# Minibinder variants against a bacterial sigma-70 factor

One arginine dominates this site. It lies on a helix of the target, and in the starting design four residues from a single binder helix gather around it, three of them acidic. The target is the RNA polymerase subunit sigma-70 from Bacteroidota, a member of the protein family that guides RNA polymerase to promoters. The binder is a minibinder of 82 residues.

All structures here are predicted, and the verdicts on binding come from computed scores of those modelled interfaces, not from measurement.

Target sequence: MKQSELQEVQFTKILESHKKLVFKIANAYSRNKEDRQDLVQEVVLHLWKAFPKYDKKYSFSTWIYRIALNVSISYYRKEKTREKTYSGYQTQVEIINSEDLVFDKRLKQLYKFIDQLKSLDKAIIILYLEGLKNKEIADIMGMSITNVSTKMNRIKNKLSSNFESKK

Starting binder sequence: NKEAYELLKEMLEVSKELNEVFDDDEKWEEVFEKKDELSEKAEKLIEELDDENSEVYEYLSYQSNFFEDISSLEKAIKKVKQ

Predicted structure:
Amino acid sequence: MKQSELQEVQFTKILESHKKLVFKIANAYSRNKEDRQDLVQEVVLHLWKAFPKYDKKYSFSTWIYRIALNVSISYYRKEKTREKTYSGYQTQVEIINSEDLVFDKRLKQLYKFIDQLKSLDKAIIILYLEGLKNKEIADIMGMSITNVSTKMNRIKNKLSSNFESKK
Amino acid sequence: NKEAYELLKEMLEVSKELNEVFDDDEKWEEVFEKKDELSEKAEKLIEELDDENSEVYEYLSYQSNFFEDISSLEKAIKKVKQ
Repeated sequence: MKQSELQEVQFTKILESHKKLVFKIANAYSRNKEDRQDLVQEVVLHLWKAFPKYDKKYSFSTWIYRIALNVSISYYRKEKTREKTYSGYQTQVEIINSEDLVFDKRLKQLYKFIDQLKSLDKAIIILYLEGLKNKEIADIMGMSITNVSTKMNRIKNKLSSNFESKK
Repeated sequence: NKEAYELLKEMLEVSKELNEVFDDDEKWEEVFEKKDELSEKAEKLIEELDDENSEVYEYLSYQSNFFEDISSLEKAIKKVKQ
């Protein structure tokens, strides 16, 4: 019991120091505030279950990225399947509320662009915006560096087209 | 042990397929669904194992998070096979 209490304290400290990362990923793969809260909880549960077997050869950030992205992509795909079953207005209801820190129209446009990307492209751009290099992104996503570079160039070209309509 | 070996081999094949179809978004999503199914099988197998079988639990639990490279999966398969 004391050893399990020490693991809980250690996990809590690591989670607190990476909370923004988890929220950022969950926000990209959820449609509204309630879904985001559910997805964050699901990510945290998976991190907790995996924590006793955490492999120290990976940094905590890399380990958290892998789990959070995997859970979030799985969640996002399952939600898209449910939306196809229920024809309704389930798309982008909370995009306005996700503007809590909106202070620049260009930043708002960037988040809209990211929201429209497919699951793999979302993951790649999120990691890029976190400052990760293609090698690090490849390690996290289980992709070759070449494949990451190919996808990254296409994402950047789409991004440039959206923002360079006028000089 | 045999079940874990076969499951890890299936996970390896899915990881290879994800890399092959990275440039086809629809196909990537379909293969990711296969990965999700394998992850569910791994969780069920882990629940059926005794907690004292930590070596098998370690490999299945770690690999169920998927974004592991192919060489690491191949090493895991060799260890479980023995």

The arginine is target R77, and the binder residues around it are E29, F32, E33 and D36, all on helix 2. Nearby, binder W28 packs on target I73 and L120. Binder F22 and D23, in the loop before helix 2, meet target M143, N147, T150, K151 and R154. Binder F67 and E68, in a later loop, sit at target R66.

Each variant below is compared with the incumbent, the best design so far. Try to guess each answer before reading on.

## F22D/D23F

Would F22D/D23F make the binder better? The two substitutions swap neighbours in the loop before helix 2. F22 packs on target M143, N147, T150 and K151, and its backbone H-bonds to K151. D23 forms a salt bridge with target R154.

Result: Probably not; it looks far worse, and the incumbent stays. The model finds no dependable placement for this variant, so no new contacts can be read. A likely reason is that the swap puts a charge where the ring packed and a ring where the charge paired.

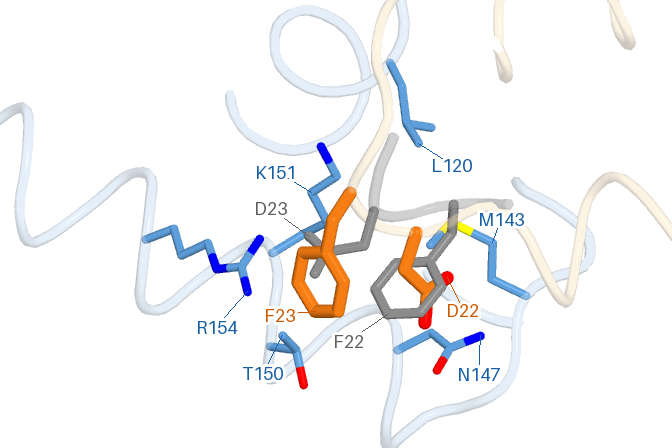
F22D/D23F laid onto the earlier design's pose, with the old side chains gray, the new ones orange and target residues including M143, K151 and R154 blue. Each close-up shows one of several predicted models, with close polar atoms joined by dashes; a bond that most other predictions lack is treated as absent in the text.

## E29Q

Is predicted binding better after E29Q, or not? E29 sits on helix 2, where it packs on target R77 and H-bonds to target S119. Glutamine is nearly the same size but has no charge.

Result: Not. It's predicted to be far worse, and the incumbent stays. Again no trustworthy pose emerges. With size almost unchanged, the lost negative charge beside R77 is the likeliest cause.

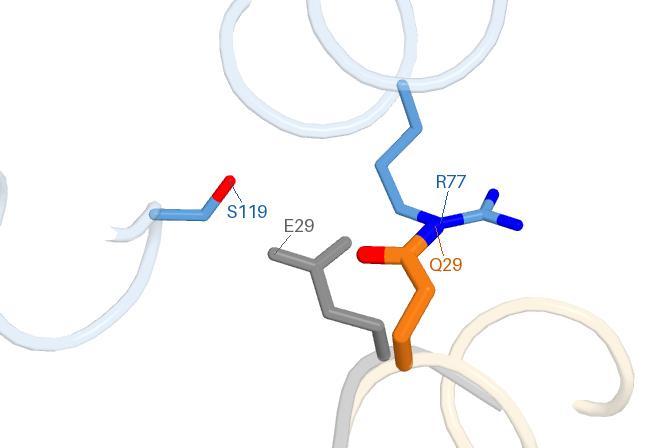
E29Q laid onto the earlier design's pose, with target R77 and S119.

## K35S/F67E

Is the K35S/F67E variant worth synthesizing if my goal is a binder predicted to hold on more tightly? K35, on helix 2, H-bonds to target N70. F67, in the loop after helix 3, packs on target L69, N70 and M141, and its backbone H-bonds to R66.

Result: No, it probably binds far worse, so the incumbent stays. The pose is too uncertain to show new contacts. Glutamate is a poor stand-in for a ring packed on L69 and M141, which may explain part of the drop, but K35S could contribute too.

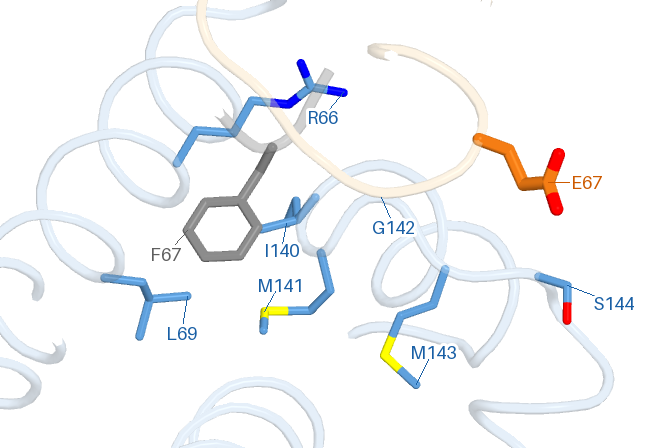
F67E laid onto the earlier design's pose, with target R66, L69 and M141 among the residues drawn.

## E29P

Answer with up, down, or flat: how does the E29P variant affect predicted binding? The residue is again E29, packed on target R77 and H-bonded to S119 from within helix 2.

Result: Down, and by a large predicted margin; the incumbent stays. No reliable pose is available. Proline removes the acid and also tends to disrupt a helix, so either effect could be at work.

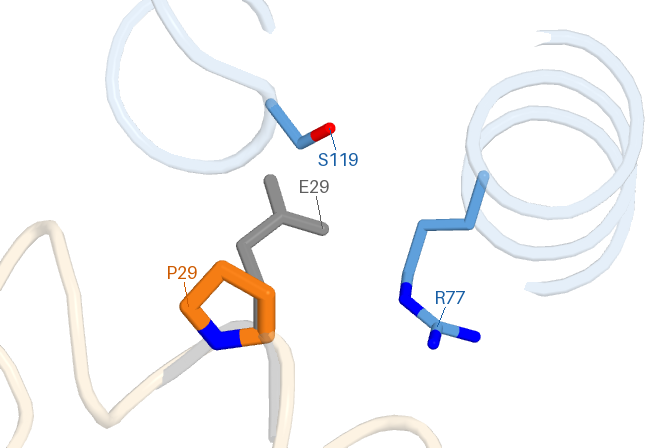
E29P laid onto the earlier design's pose, with target R77 and S119.

## E29A/E68R

Would E29A/E68R make the binder better? E29 has the contacts just described. E68, in the loop after helix 3, forms a salt bridge with target R66.

Result: Probably not; it looks worse, and the incumbent stays. A29 still packs on R77 but no longer H-bonds to S119. R68 now sits close to R66, and two positive charges repel, a plausible part of the loss. Elsewhere, binder D36 loses its salt bridge with R77.

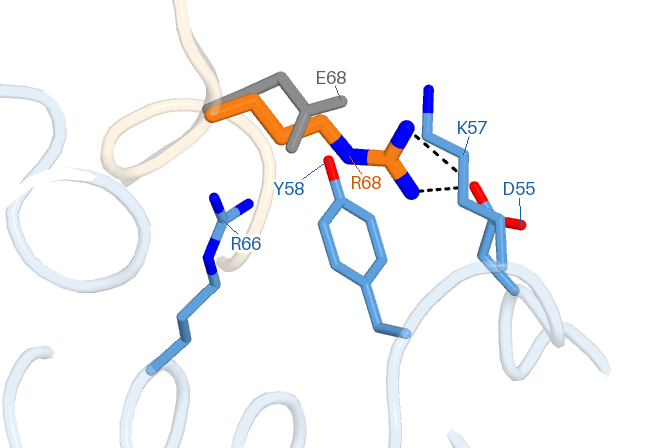
E68R, with target D55, K57, Y58 and R66.

## D23T/D25N

Is predicted binding better after D23T/D25N, or not? D23 forms a salt bridge with target R154. D25, near the start of helix 2, packs on target K118 and forms a salt bridge with K151, though it also lies close to the like-charged D121.

Result: Not. It's predicted to be worse, and the incumbent stays. The pose shifts. T23 only grazes its surroundings, while N25 H-bonds to D121 and K151. Binder N19 loses its H-bonds to G142 and N147, though F22 gains packing on L120. Losing the acid opposite R154 probably hurts.

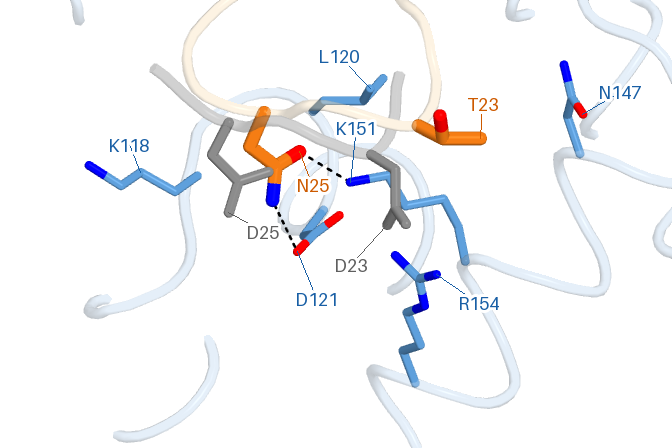
D23T/D25N, with target K118, D121, K151 and R154 among the residues drawn.

## D25N/D36E

Is the D25N/D36E variant worth synthesizing if my goal is stronger predicted binding? D25 has the contacts described above. D36, further along helix 2, H-bonds to target S74 and forms a salt bridge with R77.

Result: Probably not; predicted binding looks unchanged, and the incumbent stays. N25 gives up its charge pairing with K151 but H-bonds to both K151 and D121. E36 keeps both of D36's contacts and also packs on S74. E36 retains the acid near R77, which fits a flat result.

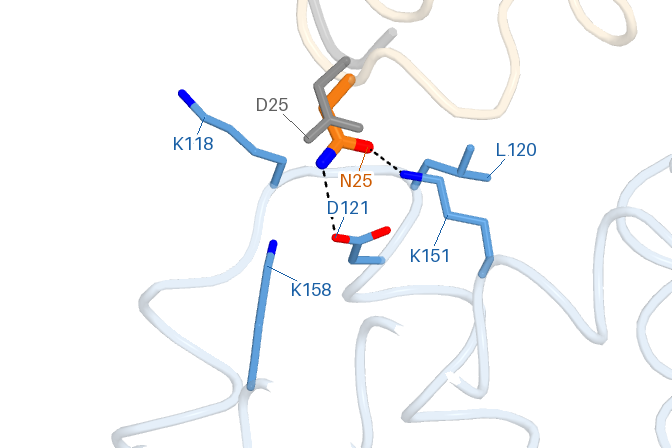
D25N, with target K118, L120, D121, K151 and K158.

## W28Y/N65T

Answer with up, down, or flat: how does the W28Y/N65T variant affect predicted binding? W28, on helix 2, packs on target I73 and L120. N65, at the end of helix 3, packs on target I67.

Result: Down, by a large predicted margin; the incumbent stays. The model gives no firm pose. Tyrosine is smaller than tryptophan and carries a polar hydroxyl, so it may fill the greasy spot at I73 and L120 less well, but N65T is not ruled out.

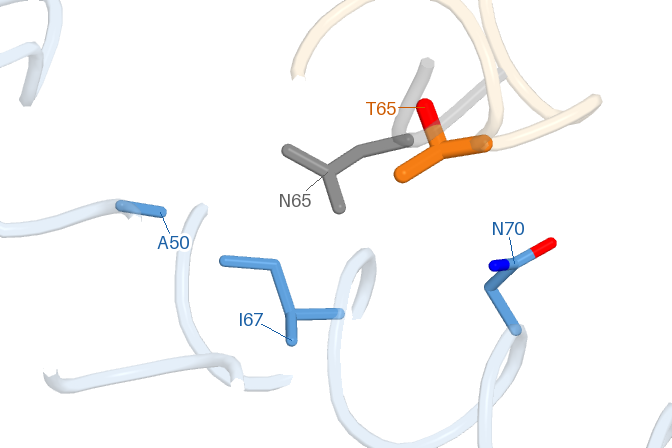
N65T, with target A50, I67 and N70.

## F22R/E68F

Would F22R/E68F make the binder better? F22 packs on target M143, N147, T150 and K151, with a backbone H-bond to K151. E68 pairs with target R66.

Result: Probably not; it looks worse, and the incumbent stays. The pose shifts, R22 packs only on M143, and F68 finds no lasting contact. D23 loses its salt bridge with R154, while new salt bridges link binder E40 to K78 and E58 to K53. A positive side chain near K151 is a likely handicap.

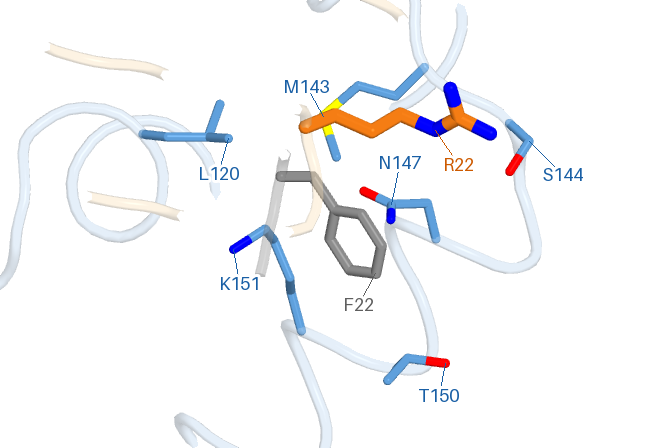
F22R, with target M143, N147, T150 and K151 among the residues drawn.

## F66Q

Is predicted binding better after F66Q, or not? F66 lies in the loop after helix 3 and only brushes target N70.

Result: Better, yes, by prediction. F66Q is carried forward as the new incumbent. Q66 H-bonds to target R66 and packs on R66 and I67, although K35 loses its H-bond to N70 and Y57 its packing on K53. A polar amide probably suits the arginine better than a barely engaged ring does.

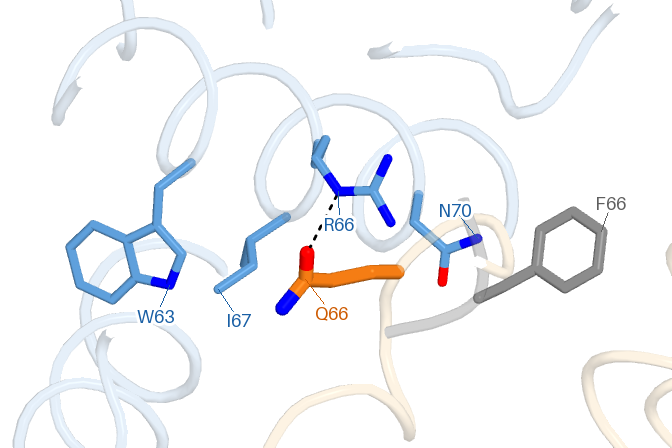
F66Q, with target W63, R66, I67 and N70.

## D25E/D36N

Is the D25E/D36N variant worth synthesizing if my goal is a better predicted binder? D25 packs on target K118, pairs with K151 and sits near D121. D36 H-bonds to S74 and forms a salt bridge with R77.

Result: No, it probably binds far worse, so the incumbent stays. E25 keeps its contacts and adds a salt bridge with K158. N36 keeps the S74 H-bond but loses the charge pairing with R77. That loss is a reasonable suspect, though the pair was not separated.

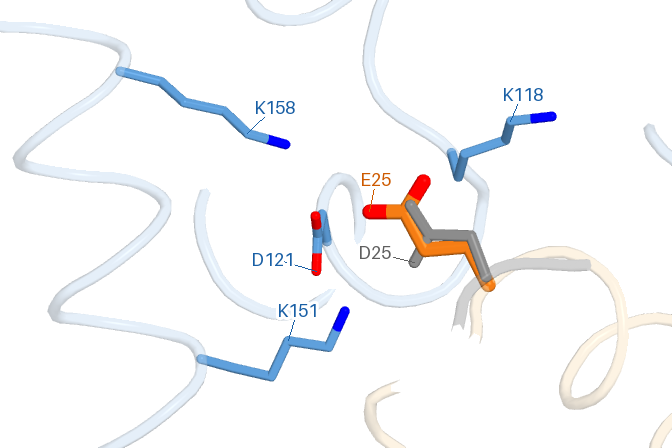
D25E, with target K118, D121, K151 and K158.

## S61F/F67M

Answer with up, down, or flat: how does the S61F/F67M variant affect predicted binding? S61, on helix 3, has no lasting target contact. F67 packs on target N70, I73 and M141, and its backbone H-bonds to R66.

Result: Up, by prediction. Both substitutions are carried forward. F61 packs on K49 and A50. M67 keeps the old contacts and adds packing on R66 and L69. K35 regains its H-bond to N70, while N19 loses one to N147. The added nonpolar surface likely helps, but the credit cannot be divided.

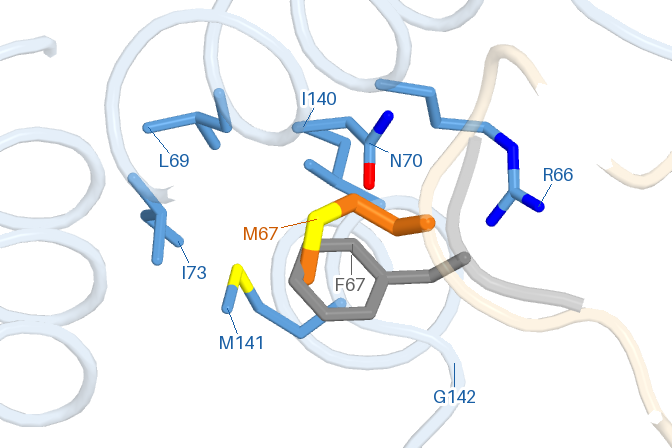
F67M, with target R66, L69, N70, I73 and M141 among the residues drawn.

## F22N/F32T

Would F22N/F32T make the binder better? F22 has its familiar contacts with target M143, N147, T150 and K151. F32, on helix 2, packs on N70, I73 and S74.

Result: Probably not; it looks far worse, and the incumbent stays. No dependable pose results. Both substitutions replace a ring with a small polar side chain, so lost packing is the likely reason.

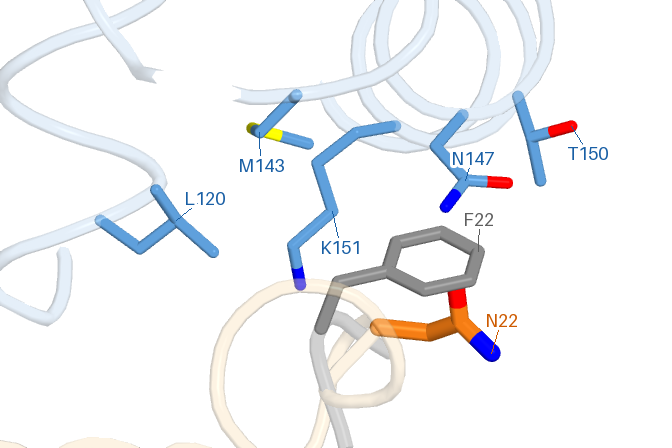
F22N laid onto the earlier design's pose, with target M143, N147, T150 and K151 among the residues drawn.

## F22H/S71W

Is predicted binding better after F22H/S71W, or not? F22 has the same contacts as before. S71, on helix 4, only skims target K57.

Result: Not. It's predicted to be far worse, and the incumbent stays. H22 keeps the backbone H-bond to K151 but packs only on M143, and W71 touches K57 no more than serine did. Histidine is aromatic but more polar than phenylalanine, which may weaken the packing.

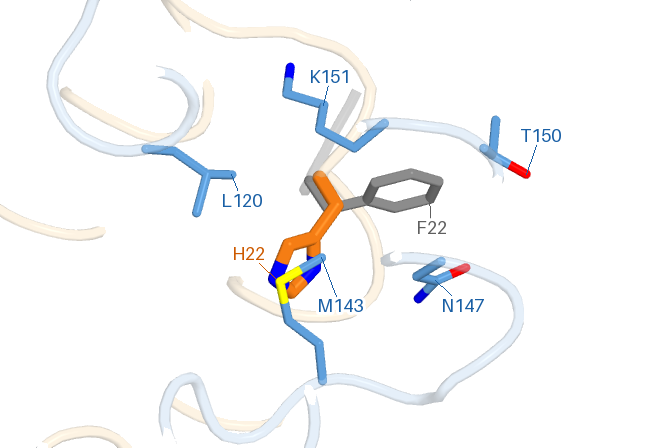
F22H, with target L120, M143, N147, T150 and K151.

## E33D/E68M

Is the E33D/E68M variant worth synthesizing if my goal is stronger predicted binding? E33, on helix 2, packs on target R77 and forms a salt bridge with it. E68 packs on G142, and its backbone H-bonds to R66.

Result: Yes, likely worth it; predicted binding is better, and both substitutions are carried forward. D33 keeps the salt bridge, while M68 makes only light contact with R66, M141 and G142. D36 loses its salt bridge with R77, but E29 gains one, plus packing on K118. The contacts at the two changed positions don't explain the gain; the stronger role of E29 may.

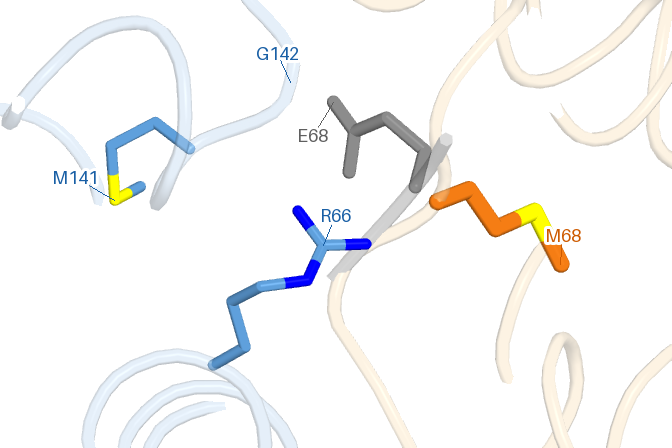
E68M, with target R66, M141 and G142.

## The final design

The last incumbent is the overall best. It carries E33D, S61F, F66Q, F67M and E68M, and is predicted to bind far better than the starting design.

Final binder sequence: NKEAYELLKEMLEVSKELNEVFDDDEKWEEVFDKKDELSEKAEKLIEELDDENSEVYEYLFYQSNQMMDISSLEKAIKKVKQ

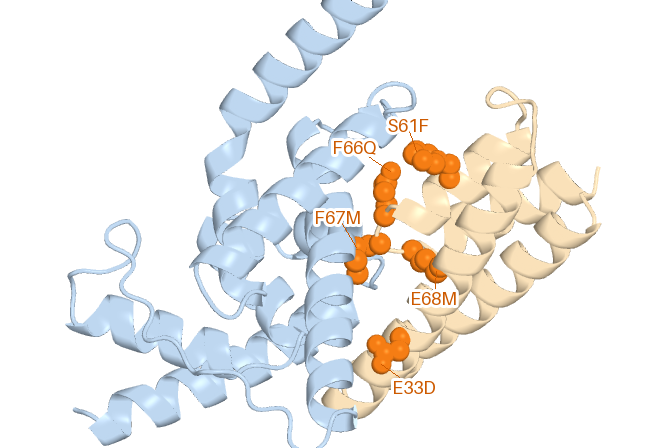
The whole final complex, target pale blue and binder pale orange, with the side chains that differ from the start shown as orange spheres.

## What this target wants from a binder

The predictions favor acids on helix 2 facing target R77. E29 is the clearest case: glutamine or proline alone is costly. Position 33 accepts aspartate, and position 36 seems to tolerate glutamate better than asparagine, though those came in pairs.

They also favor large nonpolar rings at 22, 28 and 32, over M143, I73 and L120. Aspartate, arginine, asparagine and histidine all sit in losing variants at 22, though never alone. D23 looks worth keeping opposite R154. Position 25 is less clear, since asparagine appears in both a flat and a losing variant.

Around target R66, glutamine at 66 is the one gain tied to a single substitution. Methionine at 67 and 68 and phenylalanine at 61 belong to improved pairs, so their separate worth is open. What the predictions advise against is uncharged replacements for E29 and, with less certainty because each came in a pair, glutamate at 67 and arginine at 68 beside R66.